# Substitutions in a nanobody against a bacterial cupin

The site on this bacterial quercetin dioxygenase-like cupin family protein poses a mixed chemical problem. A binder must cover exposed proline and aliphatic side chains while accommodating nearby charges of both signs. All structures and outcomes here are computed predictions, untested by experiment.

Target sequence: MTEKGNVFAFAETTPVEVLDEVVSRQILTFNDEIMLVRVIARAPGQMGVPHSHPHTQITSVESGVFELTIGGRTERLKAGDSFYVPSGVHHGAVCIEPGVLVDVFTPMREDFVKPA

Starting nanobody: QVQLQESGGGLVQTGGSLRLSCKASGRTFSILVMAWSRQAPGKQREFVASITADDGSTYYSGSVKGRFTVSRDNAKETVYLQMNDLKPEDSAVYYCAALARRSGSSNSSPTFYWGRGTQVTVSS

A model of the two together, with the target as the first chain:
């Protein structure tokens, strides 16, 4: 993987990809070791399909209210709260109040930059 | 499971008002959010407004903010959408939705349950 993002990323000029009724995504910046993504929940509801991935993830809540289910445990999080997803752990998110999650993945999510 | 019944749709002139109602029924469910979405022909369904069950916090899409008001009556298990200053682009099928989970399953992910929809038509 040879792609990487810019050293500075500005949210207002970073492309926003609409994924479904609830979720949009901004890939802010990255290299092969780490990736930073803003996930925008535009409406209450399921944020994608619960799943697992080999990438370790740390997420901070920038705004809004979310329910996170990680490894079978569910917690409600709001602005300033964070969560950690170990490699391979099943997880999903539900938006209660529209807002933004800031995801960090290691290694980078190659699937986000190489469309199927 | 959760059953939702919308009412109050109809034909109205530009600048007019309508009030939609949605009665929620279904035992053994905890409702977290009641929401309204709409879908016009040839367009994707879009979020309109929501109200949380616990503290009544409301959220509105930019296209309706300032014109629409979502509210609830817990005694009647009913949520309302007051639509003022209606425009032709507001014409759509309006769906009530509930984000809910089975009672006693605090570790399960909630799911959206949808009503059948009610047609709103705004004439020029």
């Amino acid at each position: 993987m040879t792609e990487k993002g810019n050293v500075f990323a500005f949210a207002e000029t970073t492309p926003v990809e609409v994924l479904d009724e609830v979720v949009s995504r901004q890939i802010l910046t990255f290299n092969d070791e780490i990736m930073l993504v803003r996930v925008i929940a535009r409406a209450p509801g399921q944020m994608g399909v619960p799943h697992s991935h080999p990438h370790t993830q740390i997420t901070s809540v920038e705004s809004g209210v979310f329910e996170l289910t990680i490894g079978g445990r569910t917690e409600r999080l709001k602005a300033g709260d964070s969560f950690y997803v170990p490699s391979g752990v099943h997880h999903g998110a539900v938006c209660i109040e529209p807002g933004v999650l800031v995801d960090v993945f290691t290694p980078m999510r190659e699937d986000f930059v190489k469309p199927a | 499971q959760v059953q939702l019944q919308e009412s109050g749709g109809g034909l109205v002139q530009t600048g007019g008002s309508l009030r939609l109602s949605c009665k929620a029924s279904g035992r053994t469910f905890s409702i977290l959010v009641m929401a309204w979405s709409r879908q016009a022909p040839g367009k994707q369904r879009e979020f309109v407004a929501s109200i949380t069950a616990d503290d009544g916090s409301t959220y509105y899409s930019g296209s309706v903010k300032g014109r629409f008001t979502v509210s609830r009556d817990n005694a009647k298990e009913t949520v309302y959408l007051q639509m003022n200053d209606l425009k032709p682009e507001d014409s759509a099928v309006y769906y009530c939705a509930a984000l809910a989970r089975r009672s006693g399953s605090s570790n399960s992910s909630p799911t959206f349950y949808w009503g059948r929809g009610t047609q709103v038509t705004v004439s020029s």

Numbering is sequential along each chain and follows no antibody scheme. Initially, binder V33, F47, S50 and F112 surround target P44, while binder L99 and P110 cover target V94. Binder R45, D54 and R101 form salt bridges with target E21, R76 and E67, respectively. Each variant is built from and compared with the incumbent, the best design so far. All substitutions are in the binder.

## T52Y+S108N+P110Y

Should the binder carry T52Y+S108N+P110Y, its affinity is predicted to fall sharply. In the incumbent, T52 rests against target E97 and P110 against target V94, while S108 has no steady partner. The tyrosines may be too bulky, but the variant cannot be placed reliably.

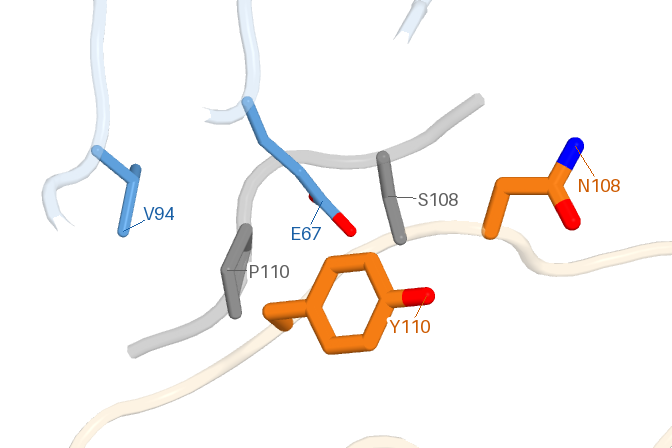
P110Y and S108N are overlaid on the earlier pose near target E67 and V94, with old side chains gray, new ones orange and target residues blue. Dashes in these pictures mark polar contacts in a single prediction; the discussion ignores those that don't recur across predictions.

## N107D+P110V+F112L

For N107D+P110V+F112L, the model expects binding to hold. Binder V110 covers target V94 and reaches target Q46, but binder position 107 loses its hydrogen bond to the target T74 backbone, and binder L112 only grazes target P44. Gains and losses may cancel, and the starting design stays.

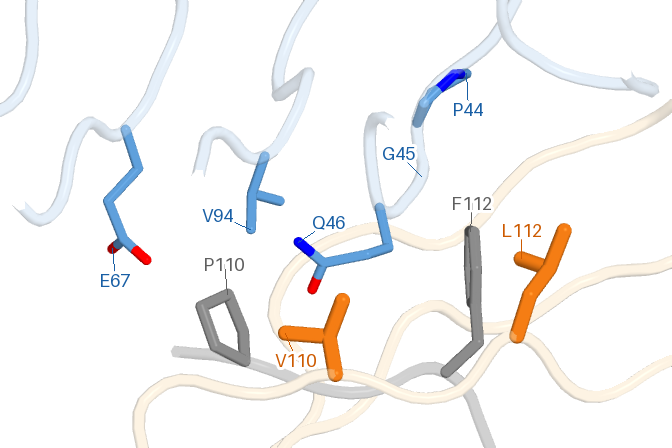
P110V and F112L are shown with target P44, G45, Q46 and V94.

## N107D+T111E+F112M

The modelled interface after N107D+T111E+F112M is plausibly more stable. In CDR3, D107 gives up the bond to target T74, E111 lightly touches target Q46, and M112 lies against target P44. Flexible methionine may suit the proline ring, although the contacts do not clearly explain the gain. This variant becomes the incumbent.

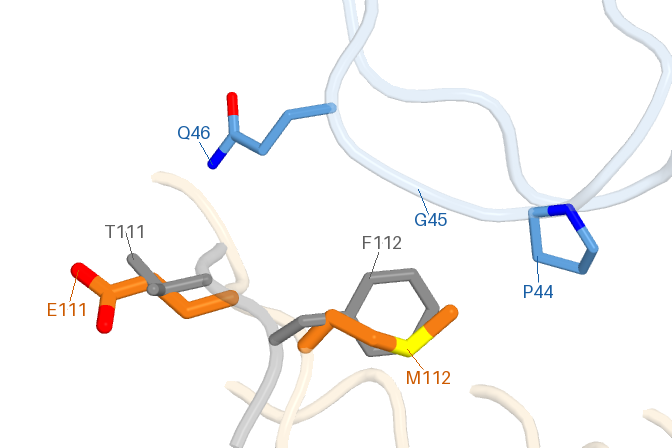
F112M and T111E are shown with target P44, G45 and Q46.

## T52D+D54E+S57D

Should the binder carry T52D+D54E+S57D, its predicted affinity will drop steeply. The incumbent's T52 and S57 lie by target E97, and its D54 pairs with target R76. No dependable pose emerges, but additional carboxylates in CDR2 could well repel target E97.

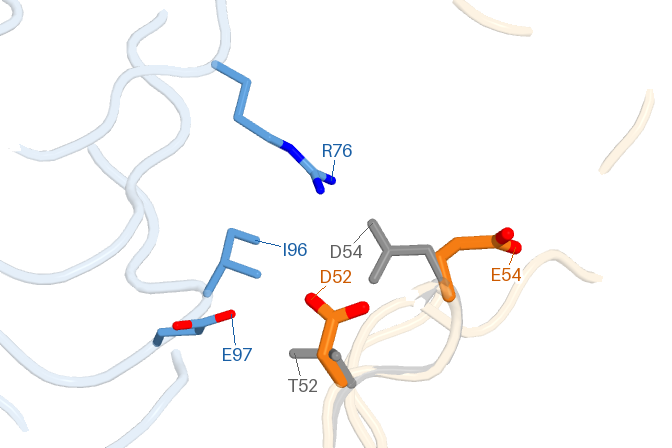
T52D and D54E are overlaid on the earlier pose near target R76, I96 and E97.

## S57N+L99V+P110N

For S57N+L99V+P110N, the model expects binding to fall greatly. The incumbent's S57 grazes target E97, and its L99 and P110 cover target V94. Shortening the leucine and replacing the rigid proline with a polar residue may weaken that cover, though the new geometry is uncertain.

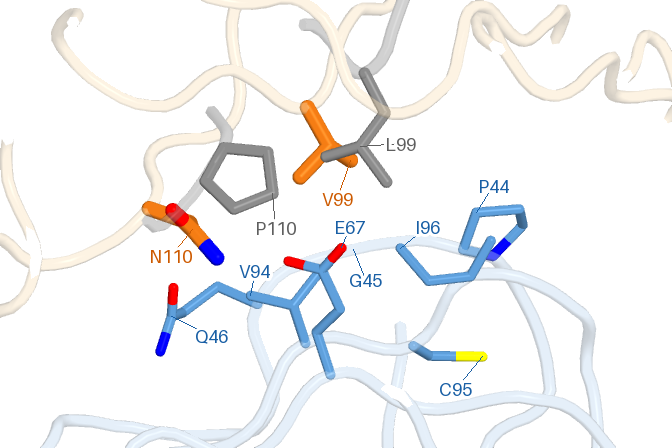
L99V and P110N are shown with target G45, Q46 and V94.

## L32F+S57E+D107E+E111F

The computed interface after L32F+S57E+D107E+E111F is plausibly far less stable. The replaced residues touch the target lightly at most, and the variant has no trustworthy pose, so contacts explain little. Repulsion between binder E57 and target E97 is one possibility.

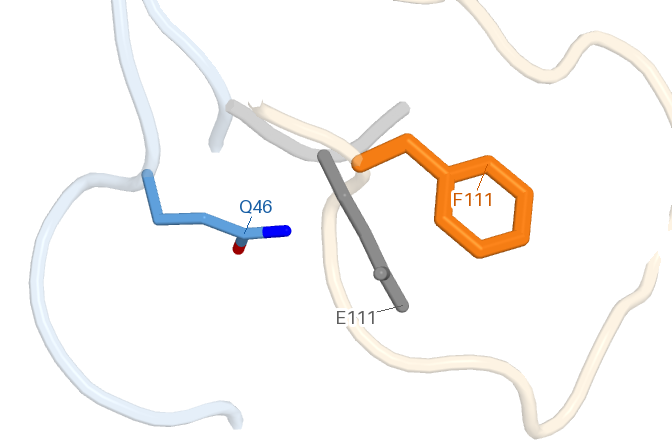
E111F is overlaid on the earlier pose beside target Q46.

## L99M+D107P+E111D

Should the binder carry L99M+D107P+E111D, its affinity is expected to fall markedly. Binder M99 keeps target V94 and extends to target P44 and G45. However, binder M112 slips from target P44 to G45, and binder S109 loses a hydrogen bond to target Q46. The longer side chain or the new proline may unsettle CDR3.

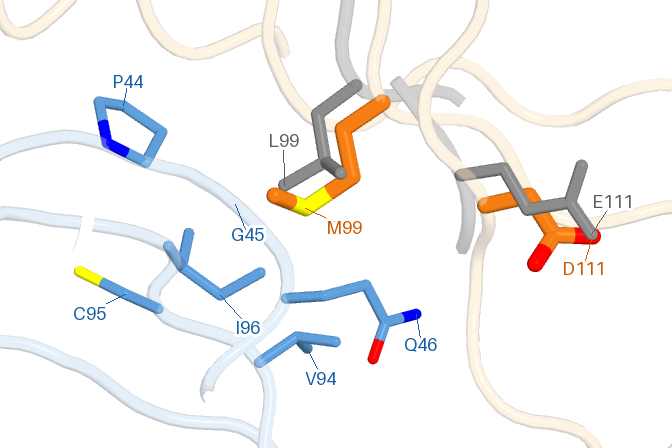
L99M and E111D are shown with target P44, G45, Q46 and V94.

## L32G+S50G+S57T+M112F

For L32G+S50G+S57T+M112F, the model expects much weaker binding. The incumbent's S50 and M112 both contact target P44, while its L32 and S57 make only light contacts. The glycines remove side chains and may loosen CDR1 and CDR2, but without a reliable pose the cause remains open.

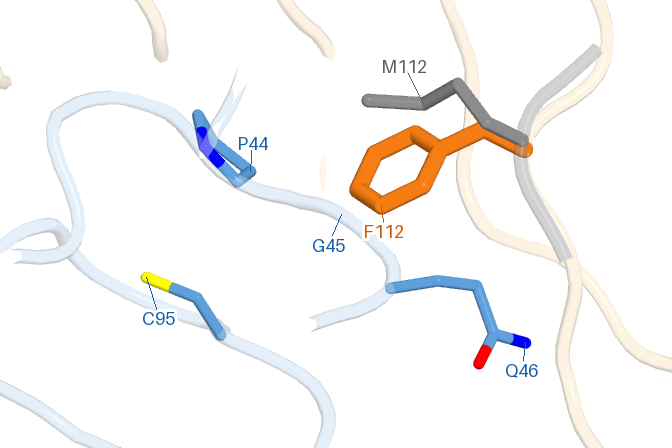
M112F is overlaid on the earlier pose near target P44, G45 and Q46.

## L32R+D55S+S105N+S108A

The predicted interface after L32R+D55S+S105N+S108A is plausibly less stable. Binder R32 gains a salt bridge to target E67 but approaches the likewise positive target R76. D55S removes a negative charge near target E97, while binder positions 105 and 108 remain unengaged. Binder S109 and M112 lose target Q46 and P44, respectively, which may outweigh any electrostatic benefit.

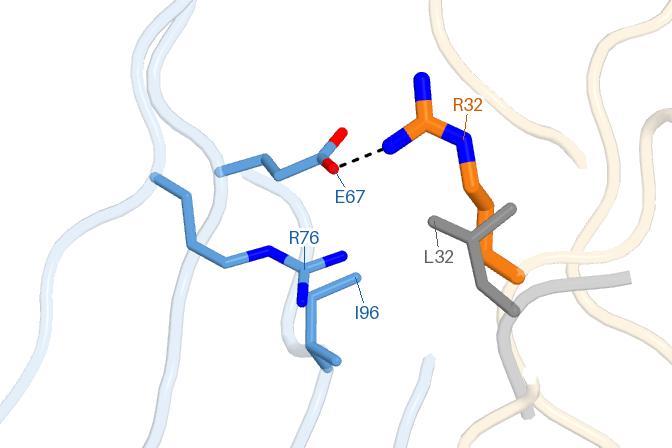
L32R is shown with target E67, R76 and I96.

## L32I+S57I+L99T

Should the binder carry L32I+S57I+L99T, its computed affinity will fall substantially. The pose shifts, with binder I32 and T99 on target V94 and binder I57 grazing target R76. Binder D55 gains a salt bridge to that arginine, but binder V33 leaves target P44, and binder R45 loses its bridge to target E21. The new contacts appear to be poor compensation.

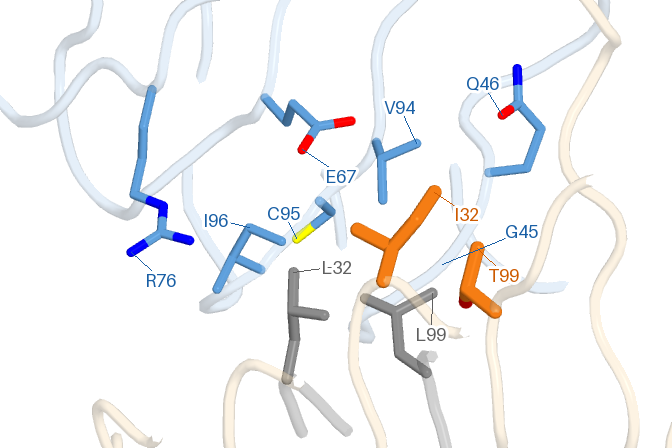
L99T and L32I are shown with target E67, R76, V94 and I96.

## L32F+Y59N+R101Y+D107Q

For L32F+Y59N+R101Y+D107Q, the model expects binding to drop sharply. The variant lacks both the binder Y59 ring that lies on target P98 and the binder R101 charge that pairs with target E67. Either loss could matter, but the new contacts cannot be established.

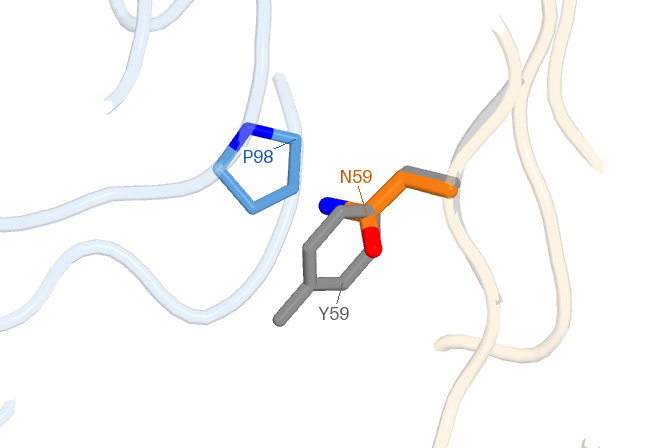
Y59N is overlaid on the earlier pose beside target P98.

## S50G+S57N+S106R+S109I

The modelled interface after S50G+S57N+S106R+S109I is plausibly more stable. In CDR3, I109 exchanges serine's hydrogen bond for packing across target Q46, P50, T69 and G92, and binder R106 brushes target T74. In CDR2, N57 hydrogen-bonds to target E97. Binder position 50 releases target P44, while binder Y59 reaches that proline and bonds to the target I96 backbone.

Greater nonpolar burial and better-placed polar groups may both contribute, although no substitution is isolated. This variant becomes the incumbent.

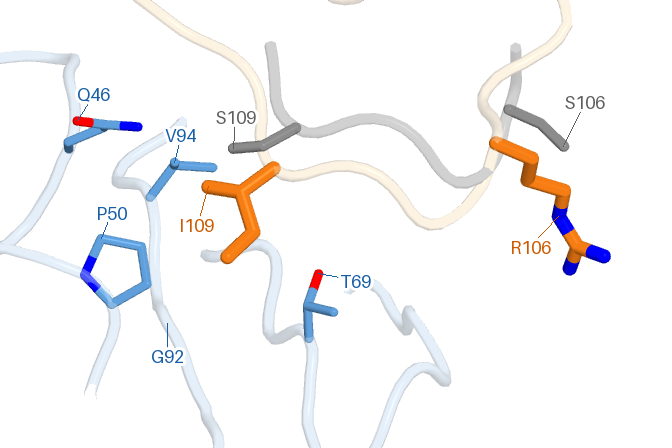
S109I and S106R are shown with target Q46, P50, T69 and G92.

## V33W+A35S+I109L

Should the binder carry V33W+A35S+I109L, its affinity is predicted to fall steeply. In CDR1, V33 fits against target P44 and I96, with binder A35 close to the same proline. Tryptophan may overfill this space, and leucine's different branching may fit binder position 109 less well. The variant's placement is too uncertain to tell.

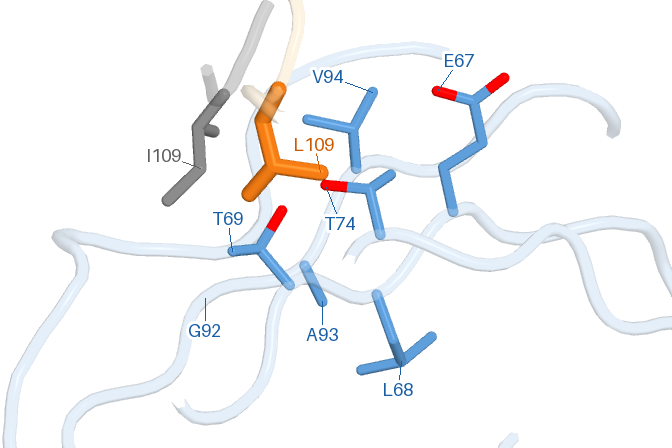
I109L is shown with target T69, G92 and V94.

## V33T+E111S+M112T

For V33T+E111S+M112T, the model expects a large fall in binding. The incumbent's V33 and M112 present nonpolar surfaces to target P44, whereas its E111 only skims target Q46. No reliable complex results, perhaps because the threonines bring hydroxyl groups against a ring that cannot hydrogen-bond to them.

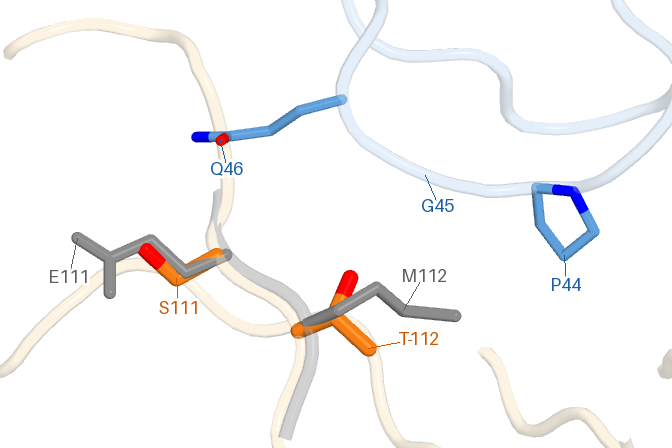
M112T and E111S are overlaid on the earlier pose near target P44, G45 and Q46.

## N57S+R106S+E111T+M112F

The computed interface after N57S+R106S+E111T+M112F is plausibly much less stable. Binder F112 covers target P44 and G45 as methionine does, but the shorter binder S57 loses the hydrogen bond to target E97. Binder I109 also loses target T69, and the binder P110 backbone no longer bonds to target Q46. The penalty may be spread across both loops.

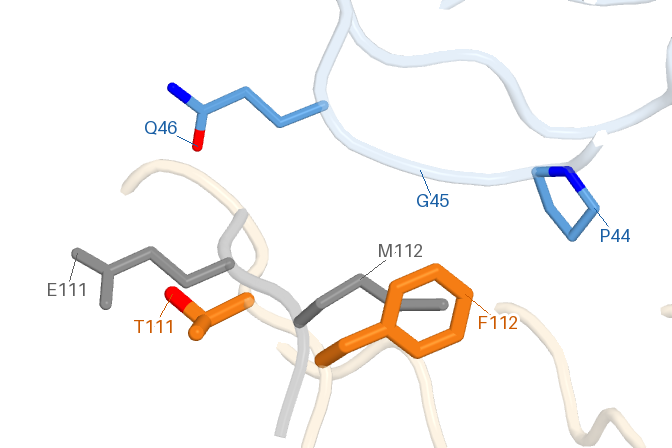
M112F and E111T are shown with target P44, G45 and Q46.

## D55S+R101L+P110T

Should the binder carry D55S+R101L+P110T, its expected affinity will fall greatly. Leucine cannot reproduce the salt bridge from binder R101 to target E67, and threonine replaces the proline ring over target V94. Removing a like charge near target E97 apparently fails to compensate, though the pose is unresolved.

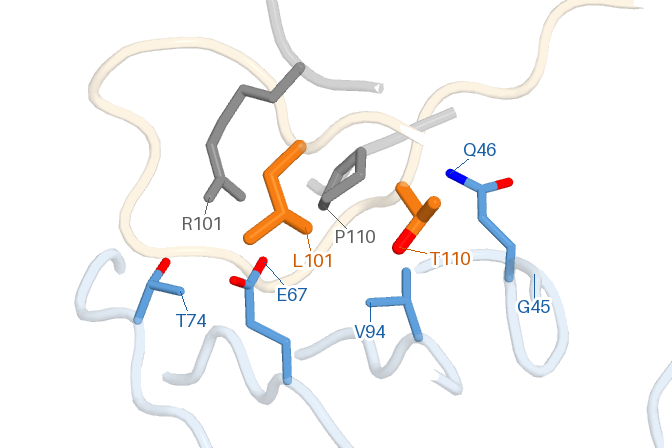
P110T and R101L are overlaid on the earlier pose near target Q46, E67 and V94.

## D54W+I109V+P110N

For D54W+I109V+P110N, the model expects far weaker binding. The substitutions remove the carboxylate paired with target R76, trim the side chain reaching target P50 and T69, and introduce an amide where proline covers target V94. Each could be costly, but no dependable structure separates them.

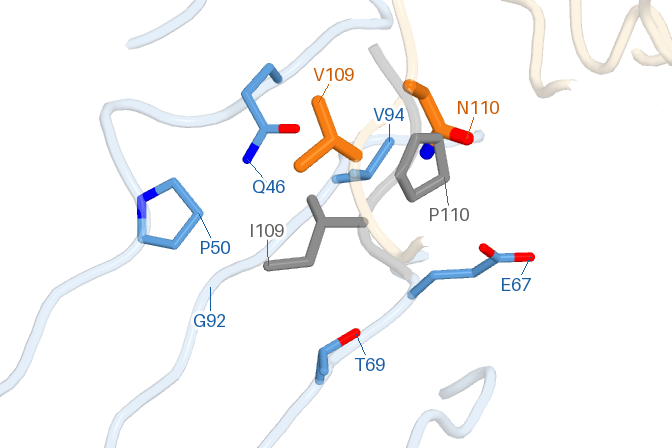
I109V and P110N are shown with target Q46, P50, T69 and V94.

## D54E+Y59F+R106N+D107F

The predicted interface after D54E+Y59F+R106N+D107F is plausibly as stable as before. Binder F59 keeps the ring contacts with target P44, E97 and P98 but loses the bond to target I96. Binder E54 only brushes target R76, and binder F107 forfeits the hydrogen bonds that the incumbent's D107 now makes with target T74. The contacts do not explain why these losses are tolerated. The incumbent stays.

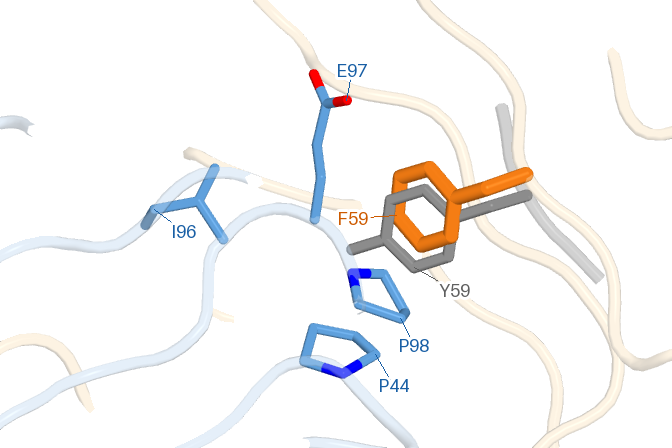
Y59F is shown with target P44, I96, E97 and P98.

## The final design and what the predictions favor

The best design carries N107D+T111E+F112M and S50G+S57N+S106R+S109I. It is predicted to bind far better than the starting nanobody, with a confidently modelled interface.

Final sequence: QVQLQESGGGLVQTGGSLRLSCKASGRTFSILVMAWSRQAPGKQREFVAGITADDGNTYYSGSVKGRFTVSRDNAKETVYLQMNDLKPEDSAVYYCAALARRSGSRDSIPEMYWGRGTQVTVSS

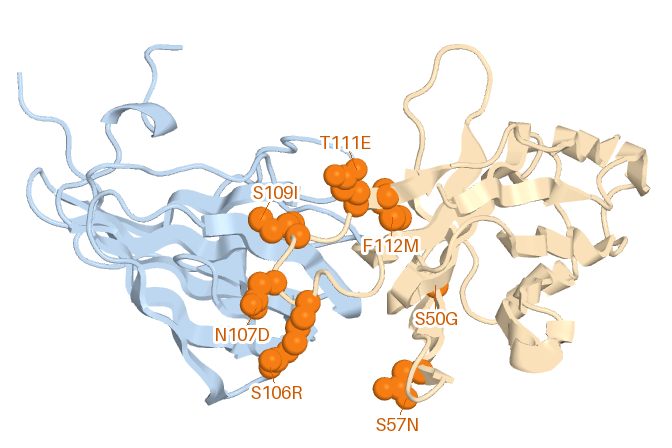
The final complex is shown with the target pale blue, the binder pale orange and side chains that differ from the start as orange spheres.

Because substitutions arrive in groups, preferences at single positions are inferences. The predictions favor closely fitted nonpolar cover over target P44, V94 and I96, supplied by aliphatic binder L32, V33, L99 and P110, flexible M112 and aromatic F47. Isoleucine at binder position 109 extends that cover toward target P50 and T69. Binder position 59 appears to need its ring more than its hydroxyl, and position 110 accepts valine in one combination.

Around this core, the predictions favor a hydrogen-bond donor, binder N57, facing target E97, and positive binder R45 and R101 facing target E21 and E67. The polar contacts of binder D54 and D107 seem more dispensable.

The predictions disfavor combinations that add acids at binder positions 52 or 57, put bulky aromatics at positions 33 or 110, or place polar side chains at positions 33, 99, 110 or 112. They also give little reward to new contacts that come at the expense of the packing around target P44.